The target is the replication protein A 14 kDa subunit from Pomacea canaliculata.

Target sequence: MNSNSSRHRINAALMPKYHGRQVCLLGKAKDVDPNGTYFTLTSSDGRDVRITLNEPLSEYVAGLTEVHGVVQGNSIICDNYVLFSEEASNKFDMVLYNQAVEMMEKAADYYIQGVEQE

Starting nanobody, numbered sequentially along its chain: QVQLQESGGGLVQAGGSLRLSCTASGRTSGIGVMGWFRQAPGKDREFVAAIIGGMILTDNAGSVKGRFTISRDNAKNTVYLQMNSLKPEDTAVYYCAALVEENGNSANVTEYWGQGTQVTVSS

Co-folded model of the target and the binder:
Amino acid sequence: MNSNSSRHRINAALMPKYHGRQVCLLGKAKDVDPNGTYFTLTSSDGRDVRITLNEPLSEYVAGLTEVHGVVQGNSIICDNYVLFSEEASNKFDMVLYNQAVEMMEKAADYYIQGVEQE
Amino acid sequence: QVQLQESGGGLVQAGGSLRLSCTASGRTSGIGVMGWFRQAPGKDREFVAAIIGGMILTDNAGSVKGRFTISRDNAKNTVYLQMNSLKPEDTAVYYCAALVEENGNSANVTEYWGQGTQVTVSS
């Protein structure tokens, strides 16, 4: 693993900004390929993203899932993923999470600009 | 209006520990997110850890994995960042942030930021 890589926590709308970069995308998994080579993740902003796997899935994937991987076009090439329990998935406030993701992105730009514009 | 007050920053030797605190005051009902960012010199601000609706999410980069822990004292409207095994690359300004839901609506939030607290880790 490259120790200098950082993973940016994003939603689907931010994917174009992160082409070729390591990201963390949290969403609800669905529509798993019968051969286990891809599935769909519904991002926190409601957009569907294709998740492509380097190795076929060996377990059932559904519900709240955090994908770590590299943005490639309109998909993510998955390095690994984290499944959450059904209880956690049912209690998770996806709308609030999306607000937090967008705040994180704005905060980086805002504070840099605010310091320079002081 | 919500005000965030950070404390616990300072100078520490590598391998040491610090605990950062962030206390929210004012209209604290409806706080849905409290968490921490950091910004090192010459680097983009990065997410460190947050509590979102009771779920703990932490930085996914390996640089802090297993060393930092976020916790909350709901009675005090305070979140803590326990930083252990500190390294010089953890040197940064650490910012507390909160999202406050308006009228219980997660789609309508106001963001608040602290002024930041300097953490300096010397070798």

Every structure and every effect on binding described here comes from a prediction model's view of the interface, and none has been measured.

What happens when S106D puts a negative charge in the binder's CDR3? The mutant ranks about level with its parent, the starting design. Ser106 hydrogen-bonds to the target's Asp93 and rests against Val95 and Leu96. Aspartate keeps those neighbours but trades the hydrogen bond for a like charge beside Asp93. That looks unfavorable, and the contacts don't explain why it is tolerated. Serine stays.

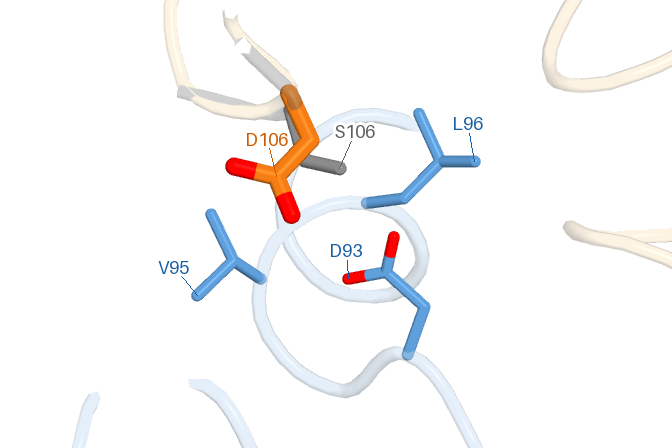
S106D beside the target's Asp93, Val95 and Leu96, with the old side chain in gray, the new one in orange and target residues in blue. Each close-up shows one of several predicted models, with close polar atoms joined by dashes; the text counts only contacts that most of the models share.

How does aspartate fare in CDR2, as L57D? It is predicted to impair binding. The binder's Leu57 lies against the ring of the target's Tyr97, whereas aspartate gives up that contact and only grazes the target's Arg9. A glancing approach to an opposite charge seems a poor exchange for hydrophobic packing.

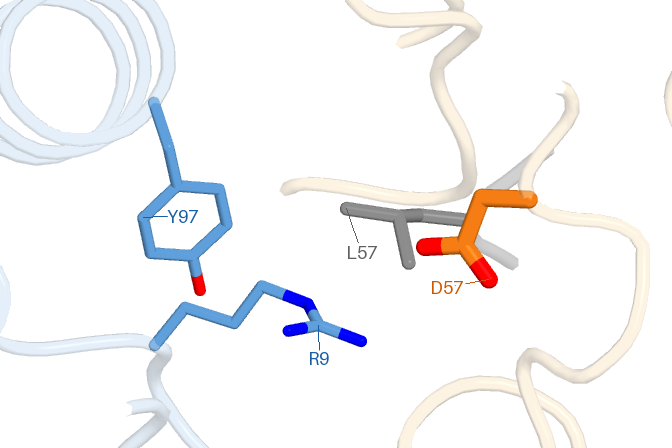
L57D with the target's Arg9 and Tyr97.

What does a longer side chain do in CDR1, with V33M? This mutant scores above the parent and takes its place. Val33 sits against the target's Leu96, while methionine brushes lightly past Leu96, Ala100 and Met103 along a target helix. The binder's Phe37 also loses contact with Met103. A flexible, nonpolar chain may suit this hydrophobic stretch, though such faint contacts don't fully account for the gain.

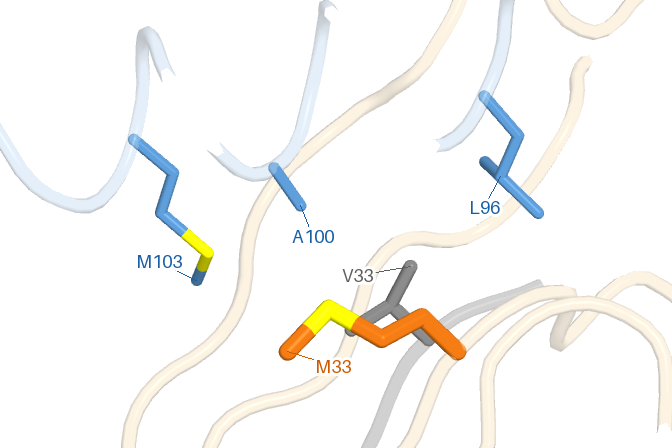
V33M with the target's Leu96, Ala100 and Met103.

Can lysine stand in for leucine in CDR3, as L99K? By the model, the mutant is far less likely to bind. The binder's Leu99 nestles among the target's Leu96, Gln99, Ala100 and Met103, on one face of the helix. With lysine, the model cannot place the nanobody reliably, so there are no new contacts to read. The likely problem is the cost of burying a charge against a mostly nonpolar surface.

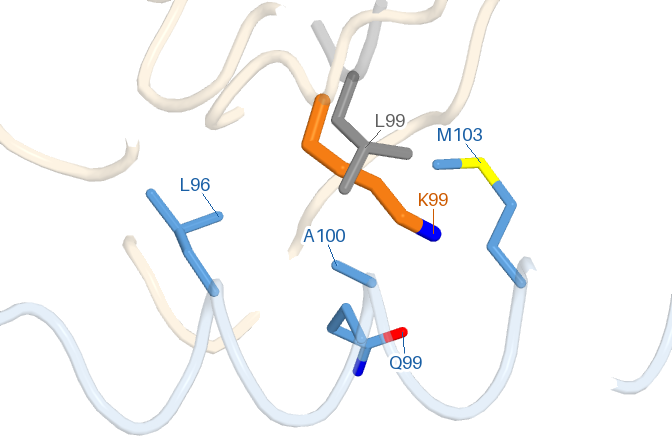
L99K with the target's Leu96, Gln99, Ala100 and Met103.

What about V109Q, a polar swap further along CDR3? Predicted affinity decreases. Glutamine meets the target's Gln99 just as valine does, but the binder's Ser106 loses its hydrogen bond to Asp93 and its contact with Val95. The binder's Glu101 also moves away from the like-charged Asp93, apparently without making up the difference. The cost seems to lie in disturbing the rest of the loop.

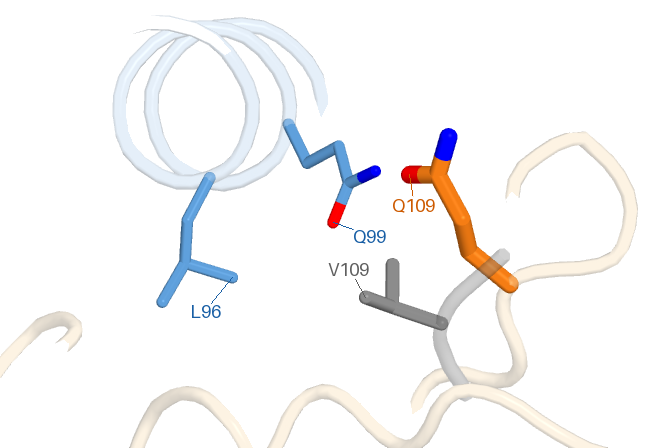
V109Q with the target's Leu96 and Gln99.

How does L99V, which stays hydrophobic but drops a carbon, compare? It ranks worse than the parent. Of leucine's partners on the target helix, valine keeps only Met103. Elsewhere the binder's Ala97 leaves Met103, and its Ser106 loses both the Asp93 hydrogen bond and the Leu96 contact. In return, the binder's Met33 settles against Ala100 and its Asp59 forms a salt bridge with the target's Arg9, but these gains apparently cannot replace leucine's reach.

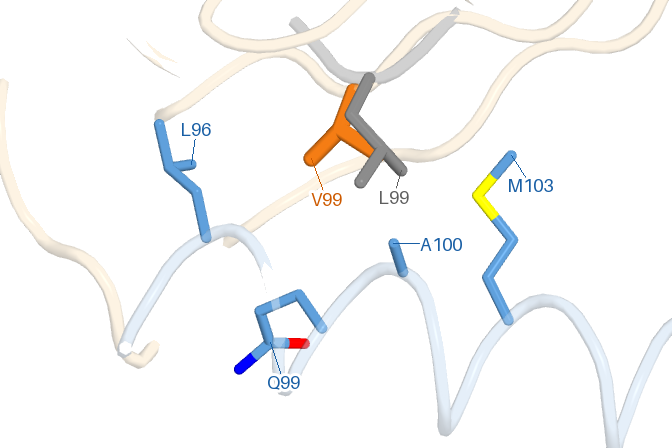
L99V with the target's Leu96, Gln99, Ala100 and Met103.

Does moving a side-chain branch matter, as I52L does in CDR2? The mutation is predicted to improve binding, and it joins V33M in the parent. Both isomers lie against the target's Leu96 and Tyr97, so the visible differences are elsewhere. The binder's framework residue Phe37 gains the target's Met103 and Ala107, while binder residues Phe47, Leu57 and Ala97 lose Arg9, Phe84 and Met103, respectively. Leucine's shape may let the nanobody seat itself better along the helix.

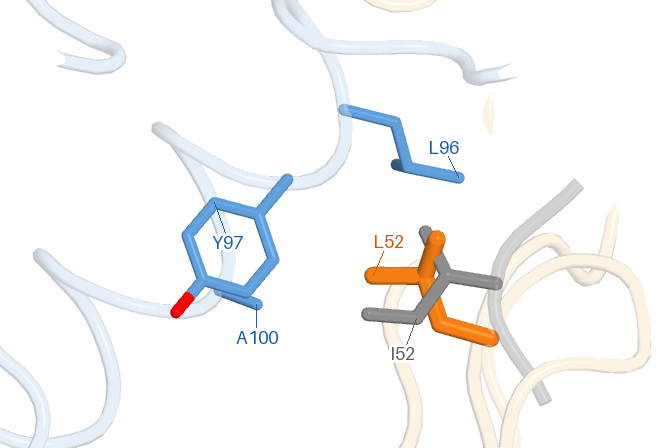
I52L with the target's Leu96, Tyr97 and Ala100.

What if L99A shortens the CDR3 leucine to a methyl group? The mutant scores far below the new parent. Leucine spans the target helix from Leu96 to Met103, and with alanine the model finds no trustworthy arrangement for the complex. Alanine is presumably too small to fill that space, which fits the milder loss seen with valine.

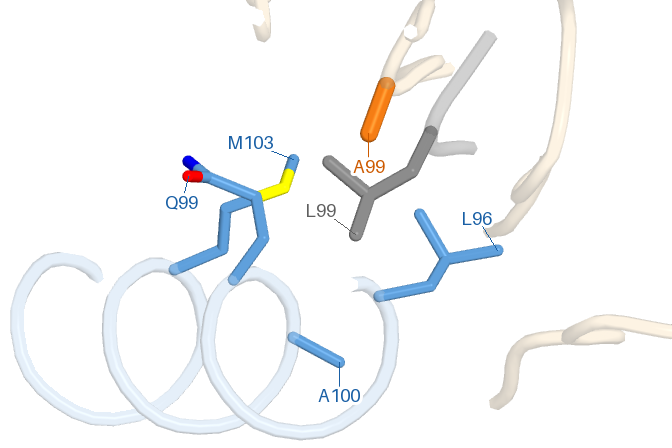
L99A with the target's Leu96, Gln99, Ala100 and Met103.

And if S106G removes a CDR3 side chain altogether? Predicted affinity falls sharply. In this parent, Ser106 hydrogen-bonds to the target's Asp93, touches Val95 and Leu96, and makes a backbone hydrogen bond to Gln99. Glycine retains only a faint contact with Val95. The binder's Ala107 also loses its backbone bond to Gln99, although its Val109 picks up Leu96. Since aspartate is tolerated here without the Asp93 bond, the damage more likely comes from lost packing and a looser backbone.

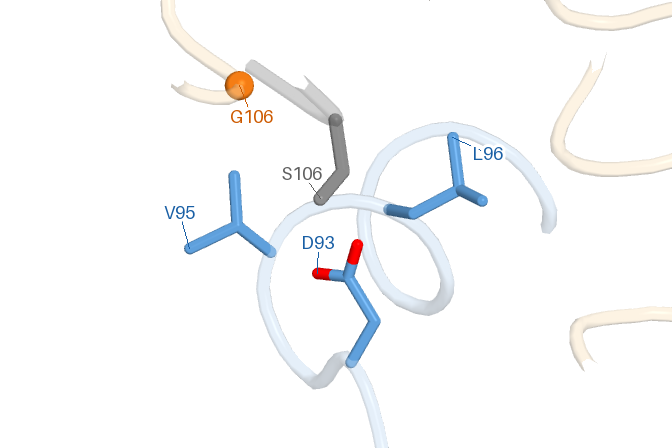
S106G with the target's Asp93, Val95 and Leu96.

How does a positive charge do in CDR2, with L57K? It ranks far worse. The parent's Leu57 now lies against both Arg9 and Tyr97 of the target, and the lysine mutant yields no dependable binding geometry. Repulsion from Arg9 could contribute, but aspartate also scores below leucine here, so the loss of a nonpolar side chain is the more plausible common cause.

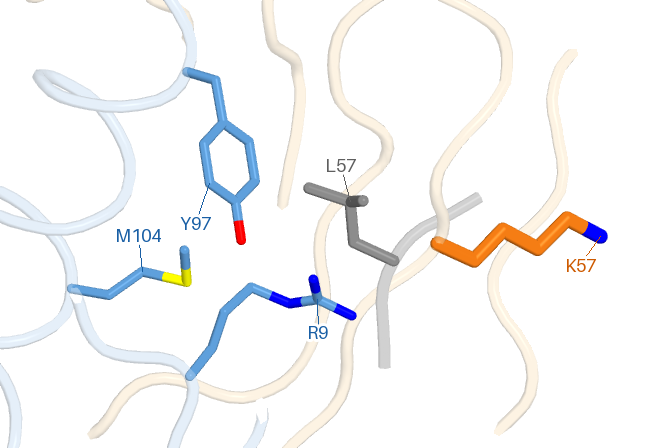
L57K with the target's Arg9, Tyr97 and Met104.

What comes of adding bulk at the base of CDR3 with A98M? The model makes this mutant less likely to bind. Alanine and methionine alike only skim the target's Met103, and the binder's Met33 gains firmer contact with that same residue. These contacts leave the drop unexplained.

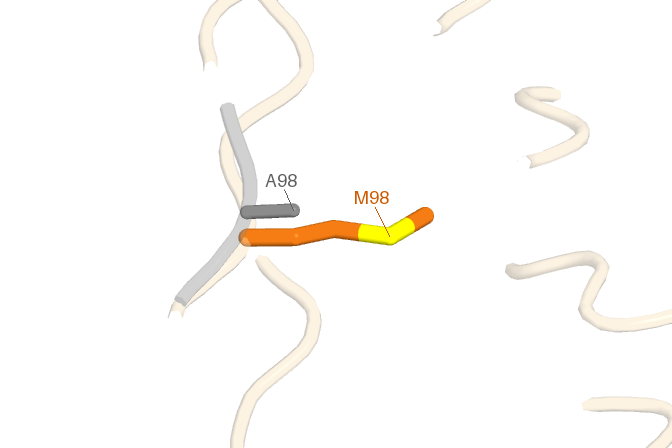
A98M, with no target residue close enough to be drawn.

What does E111Y do, exchanging a CDR3 acid for an aromatic ring? It scores below the parent. The binder's Glu111 leans on the target's Met103 and forms a salt bridge with Lys106. Tyrosine touches both but cannot pair charges with the lysine, which suggests that the salt bridge is worth more here than extra surface.

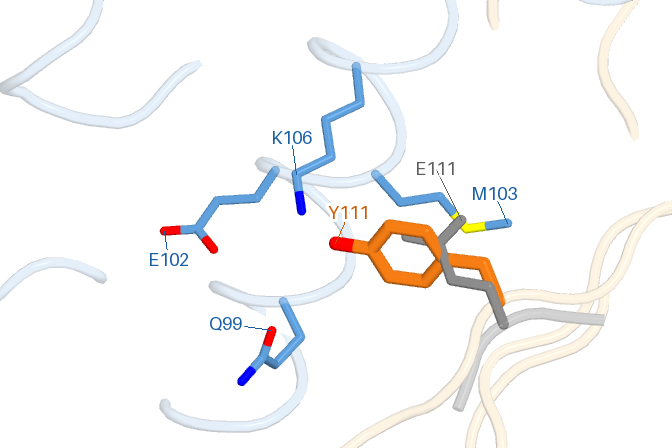
E111Y with the target's Gln99, Glu102, Met103 and Lys106.

How does an aromatic ring fare in CDR2, as M55F? Predicted affinity increases, and the mutation is carried forward with V33M and I52L. The binder's Met55 contacts the target's Phe84 and Phe92, while phenylalanine keeps Phe92 and exchanges Phe84 for Ala88. A flat, rigid ring may fit this hydrophobic patch more snugly, with less flexibility to lose on binding.

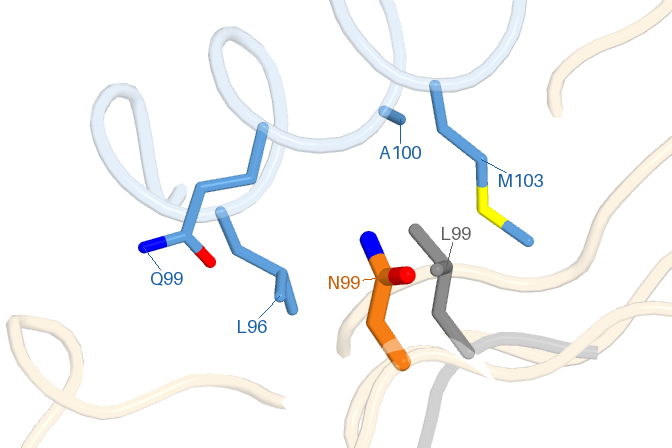
L99N with the target's Leu96, Gln99, Ala100 and Met103.

That exchange is one of two made from the same parent, and the other precedes it: how does L99N, with an uncharged amide in CDR3, compare with the parent that still has Met55? It is predicted to impair binding severely and is not kept. Leucine's contacts with the target's Leu96, Gln99, Ala100 and Met103 give way to a complex the model cannot settle. Asparagine is close to leucine in shape, so this site appears to need nonpolar character as well as reach. The parent from here on is therefore the M55F mutant.

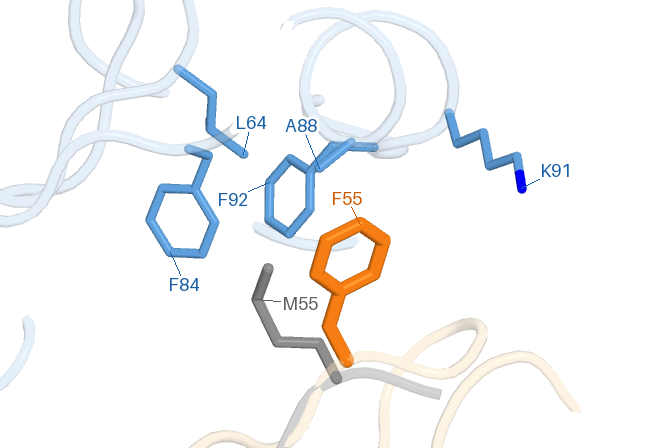
M55F with the target's Leu64, Phe84, Ala88, Lys91 and Phe92.

Would a ring suit the nearby CDR2 position too, as in L57H? This mutant ranks far worse than the updated parent. Histidine stays against the target's Arg9 and adds a hydrogen bond to it, but loses leucine's contact with Tyr97. The nanobody shifts on the target, its Met33 gaining Met103 and its Asp44 leaving Ala108. The new hydrogen bond apparently does not repay the lost packing and altered seating.

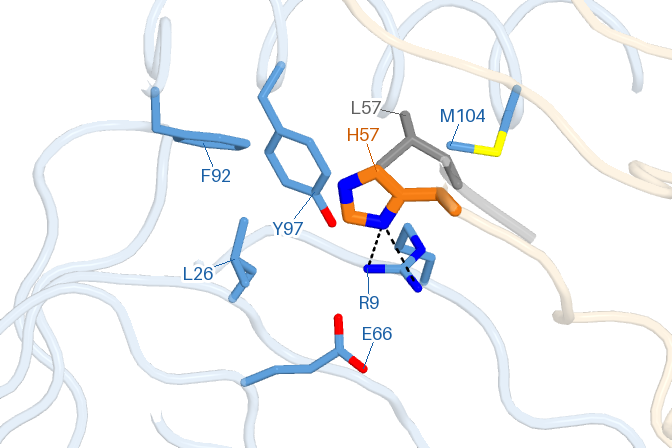
L57H with nearby target residues, including Arg9, Phe92, Tyr97 and Met104.

What about L57E, which offers the target's Arg9 a longer acid than aspartate? By the model, binding becomes far less likely. Where leucine rests against Arg9 and Tyr97, glutamate leaves the nanobody's placement too uncertain to show any salt bridge. As with the other substitutions here, the likely cause is the loss of a hydrophobic partner for Tyr97.

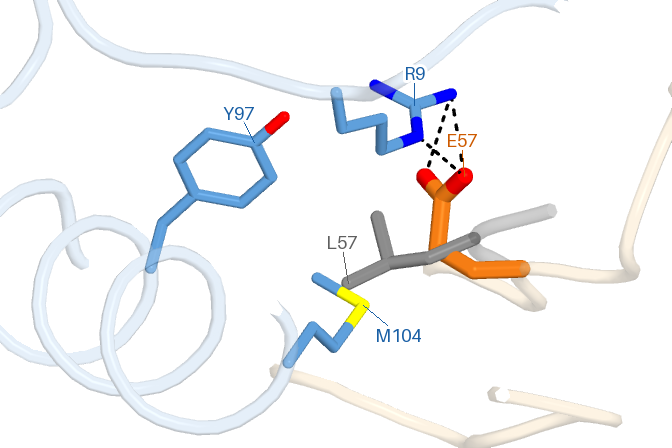
L57E with the target's Arg9, Tyr97 and Met104.

The best design overall carries V33M, I52L and M55F. It ranks far better than the starting nanobody, and its interface is confidently predicted.

Final sequence: QVQLQESGGGLVQAGGSLRLSCTASGRTSGIGMMGWFRQAPGKDREFVAAILGGFILTDNAGSVKGRFTISRDNAKNTVYLQMNSLKPEDTAVYYCAALVEENGNSANVTEYWGQGTQVTVSS

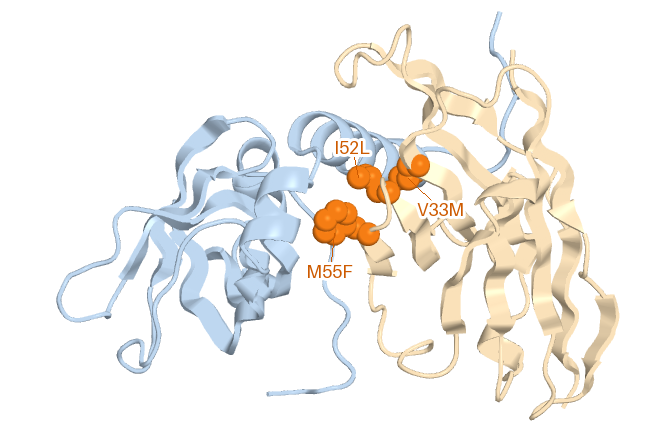
The whole final complex, with the target in pale blue, the binder in pale orange and the side chains that differ from the start as orange spheres.

For this target, the predictions favor a binder that covers the hydrophobic helix surface from Leu96 to Ala107. In CDR3 they favor leucine at binder position 99, facing the target's Leu96, Gln99, Ala100 and Met103. The framework's aromatic Phe37, Phe47 and Trp113 extend that cover over Met103, Met104 and Ala107. In CDR2, the preference is for leucines at 52 and 57 against the target's Tyr97, and phenylalanine at 55 against Ala88 and Phe92. Methionine is favored over valine at binder position 33, though it makes no close contact in the final model.

Around this core, the predictions favor keeping the binder's Glu111 paired with the target's Lys106, and keeping Ser106 and Val109 in the loop whose backbone hydrogen-bonds to the target's Gln99. They argue against glycine at binder position 106 and methionine at 98. Above all, they argue against charged or polar side chains at 57 and 99, and against shortening the leucine at 99.